GlmU is a bifunctional bacterial enzyme that makes the cell-wall precursor UDP-N-acetylglucosamine. The target was a segment of GlmU from Actinomycetota, and the site was a surface of loops and short strands where small hydrophobic side chains lay among polar and charged ones. The binder was a 123-residue nanobody. All structures and binding effects described here were predicted by computation, and none was measured.

Target sequence: MNDRWQLALAERELRARINKQWLANGVTMVDPRQTFIDVTVQIGKDVTLLPGTILQGATVIGDNCEIGPNTRLIDTVVGSGSHVESTVARTSTIGKNAHVGPFANLEPRSSVADNAITSSFYDGQQ

Starting nanobody: EVQLVESGGGLVQPGGSLRLSCAASGFTFSSSTMSWVRQAPGKGLEWIGTIGYGGFTAYNPSLKSLVTISRDNSKNTLYLQMNSLRAEDTATYYCAAFVPYSDSSGFDAKLYWGQGTTVTVSS

Folding the sequences together gives this model.
């Protein structure tokens, strides 16, 4: 890269390749142009990603999850069957069949139990 | 039992370099995704970057030019190289492991943390 514009073009191309691979592997994206997935992320089967979803770092999405819209997960594990809406989570664990959000904030090392249903504006802390 | 032990922290002058290590045991290191995170005194946790089991990396954009993450699967060790250190890089540095598994509920992972190693950047 020789400037910020060229870096942005390279990132856009990488993002398109990553998204194409996940779409081919059975992940549903409502709008791939608004779906951002790091190369290091792992996603299970039958996952749906809604617009404005950002998956970063070592994030792992279990089978049958629905993530988004407007959700950013960094180094976060989401158990199978969970729904995560309008949430920011950092280095945290969301259990299986959980419903998180809208407008939740999960601080590092916090966890949401299996089958939990959070309130709007939930603030998860260790 | 899973263990992650960070080392290599200490006092360093501004502009210096430091390499941190994270020794891993109790799980299959070569199939796990590893992250470095840090926490400055009085601040929240900040993601530094991640290295996948295949060696691809992803970095926090604000730190990308300052750090390099690598791994040595033969030694079960994760590394963080930091250059051009500044006072704001003073923090406790942690490694984290994301260990994949599958059970009757499907694909999942477990998240494990190290105890941290402290880096102090002071003139």
């Amino acid at each position: 890269m020789n400037d910020r514009w060229q870096l942005a073009l390279a990132e856009r191309e990488l993002r398109a390749r990553i998204n194409k691979q996940w779409l081919a592997n059975g992940v549903t994206m409502v709008d791939p142009r608004q779906t951002f997935i790091d190369v290091t992320v792992q996603i299970g089967k039958d996952v749906t990603l809604l617009p404005g979803t950002i998956l970063q770092g070592a994030t792992v999405i279990g089978d049958n999850c629905e993530i988004g819209p407007n959700t950013r997960l960094i180094d976060t594990v989401v158990g199978s069957g969970s729904h995560v809406e309008s949430t920011v989570a950092r280095t945290s664990t969301i259990g299986k069949n959980a419903h998180v959000g809208p407008f939740a904030n999960l601080e590092p090392r916090s966890s949401v139990a299996d089958n939990a249903i959070t309130s709007s504006f939930y603030d998860g802390q260790q | 039992e899973v263990q992650l032990v960070e080392s290599g922290g200490g006092l360093v002058q501004p502009g210096g370099s430091l390499r941190l290590s994270c020794a891993a045991s109790g799980f299959t290191f070569s199939s796990s995704t590893m992250s470095w995170v840090r926490q400055a005194p009085g601040k929240g946790l900040e993601w530094i970057g991640t290295i996948g089991y295949g060696g691809f990396t992803a970095y926090n954009p604000s730190l990308k030019s300052l750090v390099t993450i690598s791994r040595d699967n033969s030694k079960n060790t994760l590394y963080l190289q930091m250059n051009s250190l500044r006072a704001e890089d003073t923090a406790t540095y942690y490694c984290a492991a994301f260990v994949p598994y599958s059970d009757s509920s499907g694909f999942d992972a477990k998240l494990y943390w190290g105890q941290g190693t402290t880096v102090t950047v002071s003139s």

Residues are numbered sequentially along each chain, not by an antibody scheme. In the starting model, the nanobody's Ser35 (CDR1) and Thr50 (CDR2) hydrogen-bonded to target Asp75, while CDR3 covered target Val60 and Val77 and reached Lys96. Framework residues Leu45, Trp47 and Trp113 added further packing.

## Mutant 1: positions 103 and 111

Mutating aspartate 103 to glutamine and leucine 111 to histidine greatly reduced predicted binding. In CDR3, Asp103 had formed a salt bridge with target Lys96, and Leu111 had rested on target Thr91. The mutant could not be placed reliably on the target, and either mutation could have been responsible.

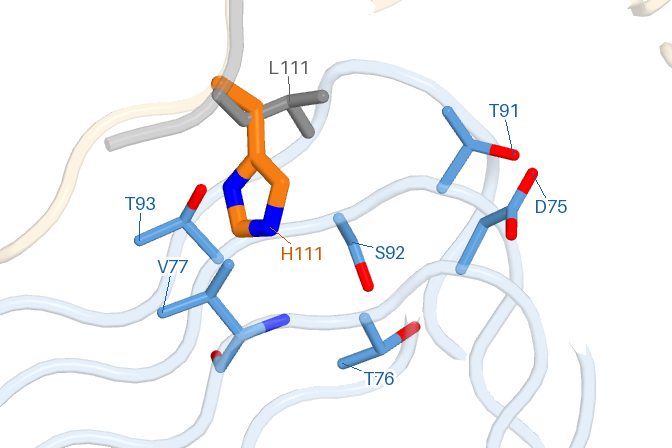
Leucine 111 to histidine is overlaid on the baseline pose near target Asp75, Thr91 and Thr93, with the old side chain gray, the new one orange and target residues blue. Throughout, dashed lines are the polar contacts of just the one model drawn; the discussion ignores those that don't recur across predictions.

## Mutant 2: positions 51 and 111

Isoleucine 51 to alanine with leucine 111 to asparagine was expected to hurt binding severely. Ile51 in CDR2 had only grazed target Thr40, whereas Leu111 had lain against target Thr91. No dependable complex emerged, perhaps because the pair removed hydrophobic support within the nanobody or at the interface.

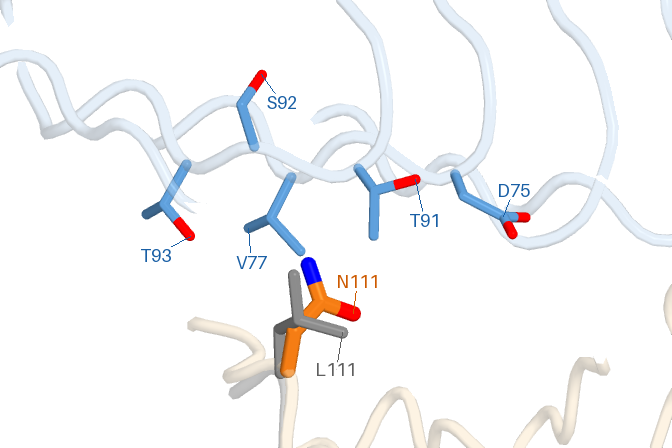
Leucine 111 to asparagine is overlaid on the baseline pose near target Val77, Thr91 and Thr93.

## Mutant 3: position 103

Aspartate 103 to serine was predicted to impair binding strongly. The salt bridge to target Lys96 became a hydrogen bond. Nanobody Ser105 traded packing for a hydrogen bond to that lysine, and nanobody Asp108 gained a salt bridge to it and hydrogen bonding to target Ser80. These gains did not compensate, suggesting that the charge mattered specifically at position 103.

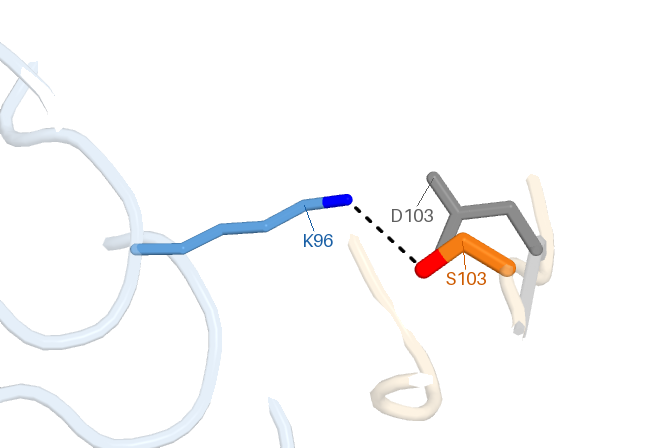
Aspartate 103 to serine is shown beside target Lys96.

## Mutant 4: positions 35 and 105

Predicted binding was sharply reduced by serine 35 to asparagine with serine 105 to glutamine. Ser35 had hydrogen-bonded to target Asp75, while Ser105 in CDR3 had touched target Lys96 and bonded through its backbone to target Ser80. The larger amides may not have fitted, but the mutant's placement was too uncertain to tell.

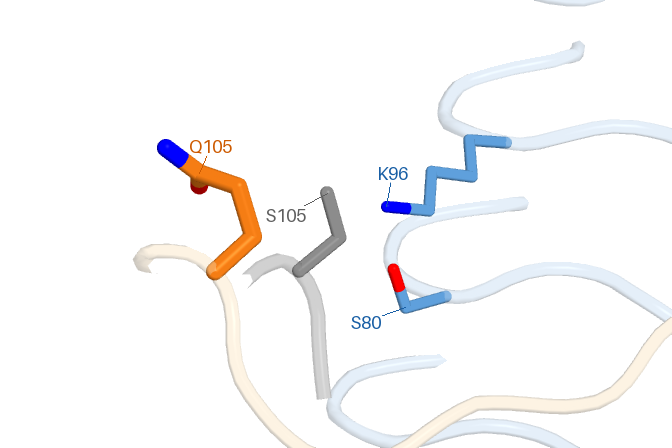
Serine 105 to glutamine is shown with target Ser80 and Lys96.

## Mutant 5: positions 54 and 111

Glycine 54 to asparagine with leucine 111 to arginine improved predicted binding, and this mutant became the baseline. Where leucine had simply rested on target Thr91, arginine packed against Thr91 and Ser92 and hydrogen-bonded to target Thr93 and the backbones of Asp75, Thr91 and Ser92. Its long chain and hydrogen-donating tip appeared well suited to this polar patch. Position 54 in CDR2 made no persistent contact before or after, so arginine was the likelier contributor, although it was not tested alone.

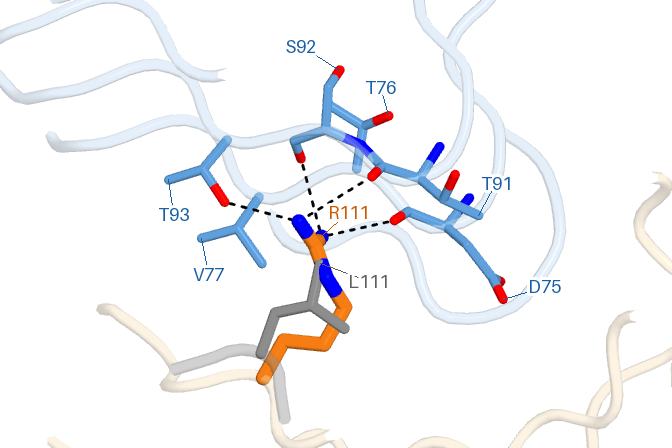
Leucine 111 to arginine is shown with target Asp75, Thr91, Ser92 and Thr93.

## Mutant 6: positions 50 and 106

Together, threonine 50 to glutamate and glycine 106 to glutamate were expected to hurt binding greatly. Thr50 had nestled against target Thr40, Gly57 and Ala58, hydrogen-bonding to that alanine's backbone and to target Asp75. Gly106 in CDR3 had brushed target Asp63 and Ser80. No reliable pose was found, possibly because each glutamate brought bulk and negative charge near a target aspartate.

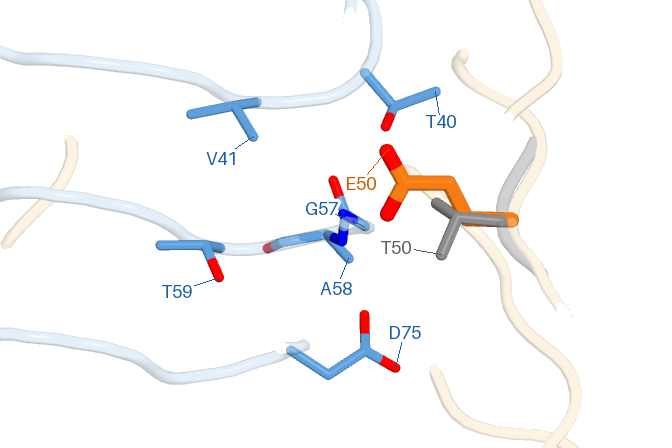
Threonine 50 to glutamate is overlaid on the baseline pose near target Thr40, Ala58 and Asp75.

## Mutant 7: position 98

Phenylalanine 98 to tryptophan markedly reduced predicted binding. This CDR3 phenylalanine had sat against target Ala58, Asp75 and Val77. With tryptophan the binding mode became uncertain, suggesting that the space could not take a larger ring system.

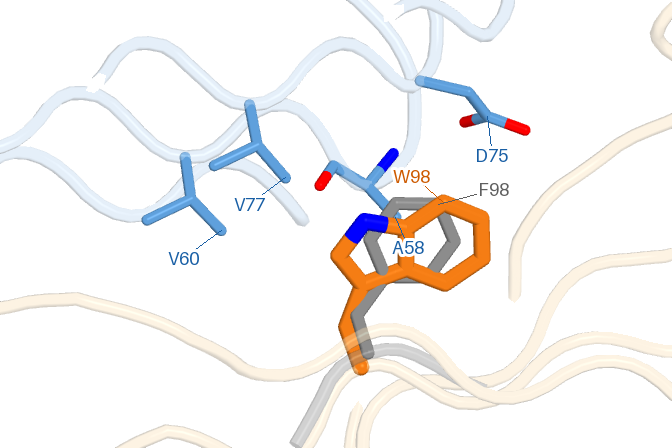
Phenylalanine 98 to tryptophan is shown with target Ala58, Val60, Asp75 and Val77.

## Mutant 8: positions 33 and 107

Threonine 33 to serine with phenylalanine 107 to threonine left predicted binding essentially unchanged, and the baseline was kept. In CDR1, position 33 loosened its contact with target Ala58. In CDR3, position 107 lost its packing against target Gln42, Ile43, Gly44 and Val60, and kept its backbone hydrogen bond to target Asp63 but not to Ser80. New hydrogen bonds from nanobody Asp108 to target Ser80 may have offset these losses.

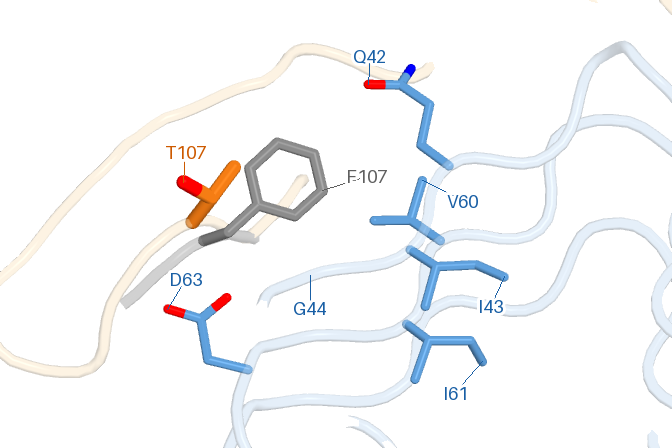
Phenylalanine 107 to threonine is shown with target Gln42, Val60 and Asp63.

## Mutant 9: position 105

Serine 105 to glycine was predicted to impair binding severely. The serine had leaned on target Lys96 and made a backbone hydrogen bond to target Ser80, whereas the mutant had no well-defined pose. Removing the side chain may have both cost the lysine contact and loosened CDR3.

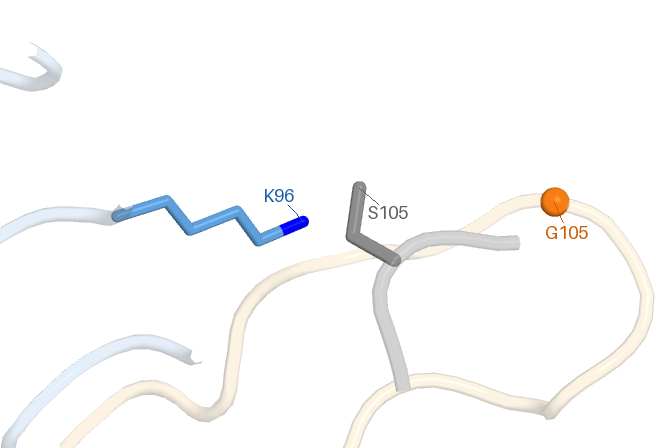
Serine 105 to glycine is overlaid on the baseline pose beside target Lys96.

## Mutant 10: position 106

Glycine 106 to leucine caused a large reduction in predicted binding. The glycine had only skimmed target Asp63 and Ser80, so lost contacts did not explain why the mutant lacked a reliable pose. The loop may have needed glycine's small size or backbone freedom.

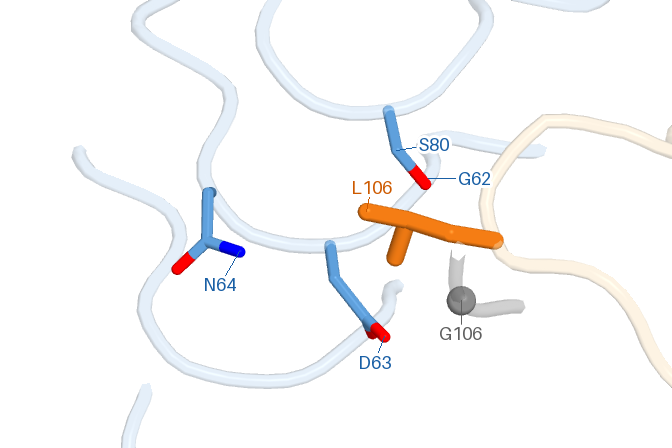
Glycine 106 to leucine is overlaid on the baseline pose near target Asp63 and Ser80.

## Mutant 11: position 98

Phenylalanine 98 to methionine was expected to help binding and was carried forward. Methionine kept the contacts with target Ala58 and Val77 and exchanged target Asp75 for Val60. A flexible nonpolar chain probably fitted this hydrophobic patch better than either aromatic side chain. Elsewhere, nanobody Pro100 met target Gln42, and nanobody Arg111 lost its hydrogen bond to the backbone of target Thr91.

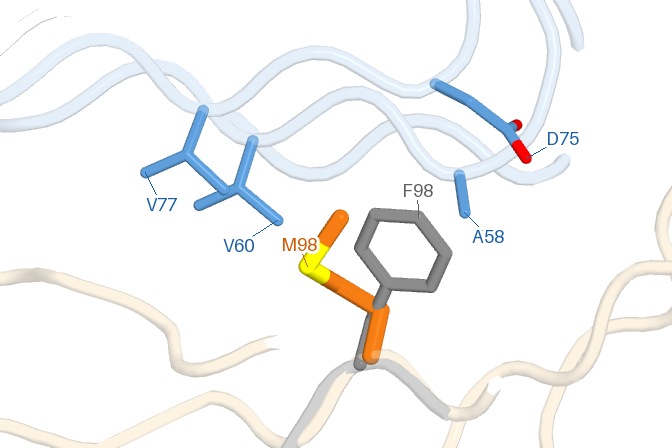
Phenylalanine 98 to methionine is shown with target Ala58, Val60, Asp75 and Val77.

## Mutant 12: positions 105 and 106

With serine 105 to arginine and glycine 106 to alanine, predicted binding was greatly reduced. Ser105 had contacted target Lys96, and Gly106 had lain lightly against target Asp63 and Ser80. The mutant could not be positioned with confidence. Repulsion between arginine and the target lysine, loss of the glycine, or both could have been the cause.

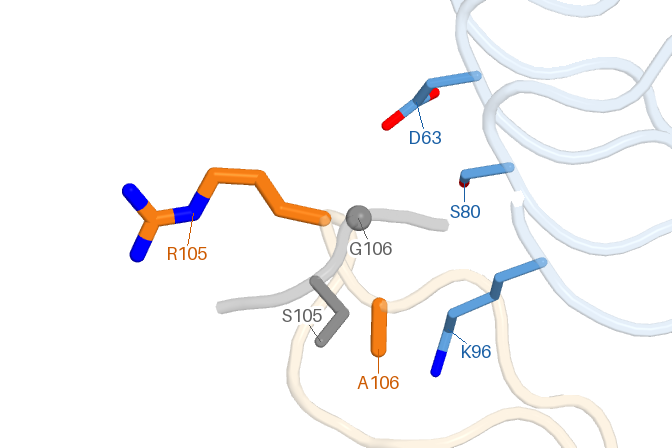
Serine 105 to arginine and glycine 106 to alanine are overlaid on the baseline pose near target Asp63, Ser80 and Lys96.

## Mutant 13: position 109

Alanine 109 to tryptophan was expected to hurt binding badly. This small CDR3 residue had packed against target Val60. The mutant gave no convincing complex, probably because the bulky indole had too little room.

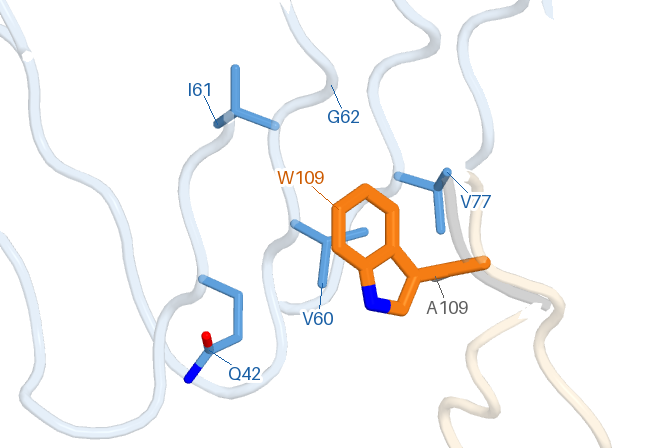
Alanine 109 to tryptophan is shown with target Gln42, Val60 and Val77.

## Mutant 14: positions 56 and 100

Phenylalanine 56 to glycine with proline 100 to tyrosine was predicted to improve binding, and both mutations entered the baseline. Position 56 in CDR2 gave up most of its contact with target Val39. In CDR3, tyrosine kept proline's contact with target Gln42 and extended to Val60. Nanobody Trp47 gained packing against target Asp75, while nanobody Thr33 lost a hydrogen bond to target Gln42. Fuller coverage of the hydrophobic patch was a plausible reason, but the mutations were not separated.

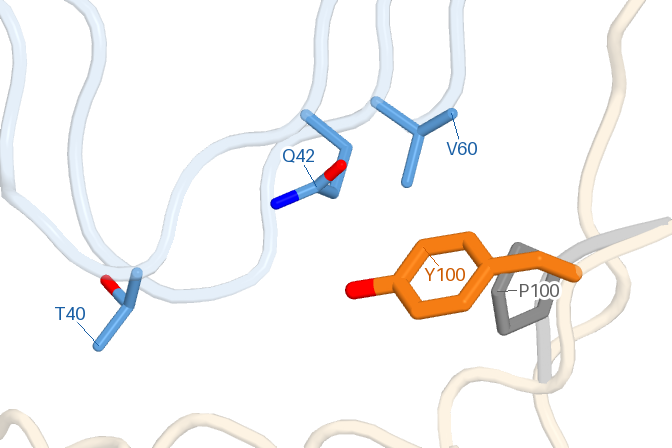
Proline 100 to tyrosine is shown with target Thr40, Gln42 and Val60.

## Mutant 15: position 103

Aspartate 103 to valine sharply reduced predicted binding. Valine could not replace the salt bridge to target Lys96, and no trustworthy pose remained. As with serine, the result pointed to a need for negative charge here.

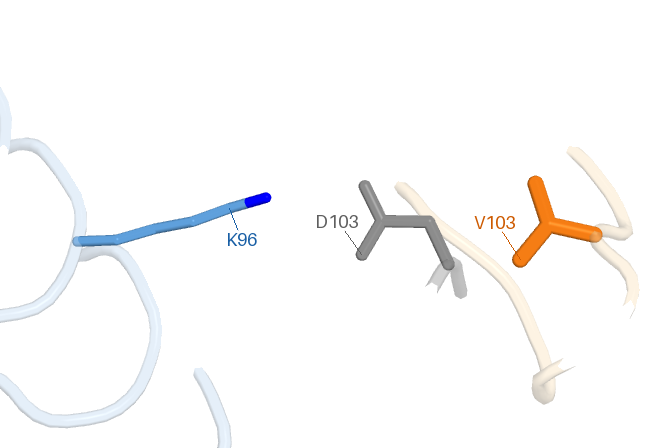
Aspartate 103 to valine is overlaid on the baseline pose beside target Lys96.

## Mutant 16: positions 56 and 98

Combining glycine 56 to aspartate with methionine 98 to valine was predicted to impair binding strongly. Asp56 packed against target Val39, which glycine had hardly reached, but Val98 kept only target Ala58 and lost Val60 and Val77. Nanobody Ala109 picked up target Val77, and nanobody Phe107 lost target Gly44. Valine may have been too short, although the new charge at position 56 could also have contributed.

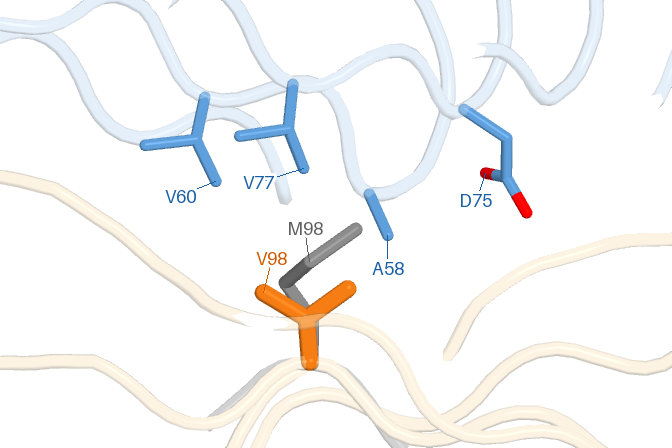
Methionine 98 to valine is shown with target Ala58, Val60, Asp75 and Val77.

## The best design and the target's preferences

Mutant 14 was the best design overall, with predicted binding greatly improved over the start. It differed from the starting nanobody by Asn54, Gly56, Met98, Tyr100 and Arg111.

Final nanobody: EVQLVESGGGLVQPGGSLRLSCAASGFTFSSSTMSWVRQAPGKGLEWIGTIGYNGGTAYNPSLKSLVTISRDNSKNTLYLQMNSLRAEDTATYYCAAMVYYSDSSGFDAKRYWGQGTTVTVSS

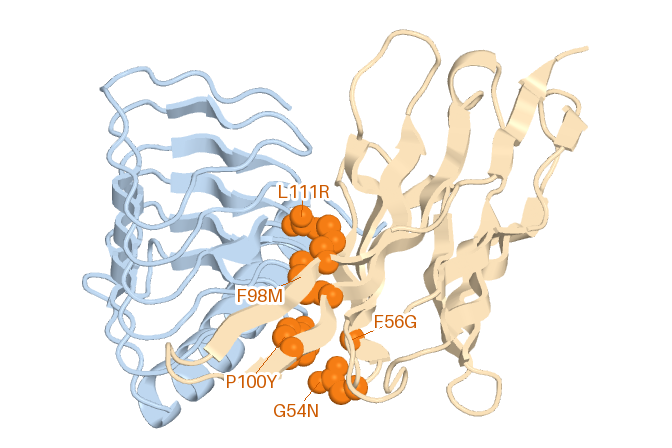
The final complex is shown with the target pale blue, the nanobody pale orange and the side chains that differ from the start as orange spheres.

The predictions favored a binder that covered target Ala58, Val60 and Val77 with a long, flexible nonpolar side chain at position 98 and a small one at 109. Around this patch, they favored aspartate at 103 facing target Lys96, serine at 105 and glycine at 106. Arginine at 111, bonding to the target backbone and Thr93, and tyrosine at 100, over target Gln42 and Val60, were each favored as part of a pair. The best design also retained small hydroxyl residues at 35 and 50 against target Asp75, and framework packing from Leu45, Trp47 and Trp113.

The binder's phenylalanines at 56 and 107 appeared dispensable in the combinations tried. The predictions argued against removing the charge at 103, stripping the side chain from 105, or adding bulk at 98, 106 or 109. Less certainly, because the evidence came from paired mutations, they also disfavored a short side chain at 98 and like charges beside target Asp63, Asp75 or Lys96.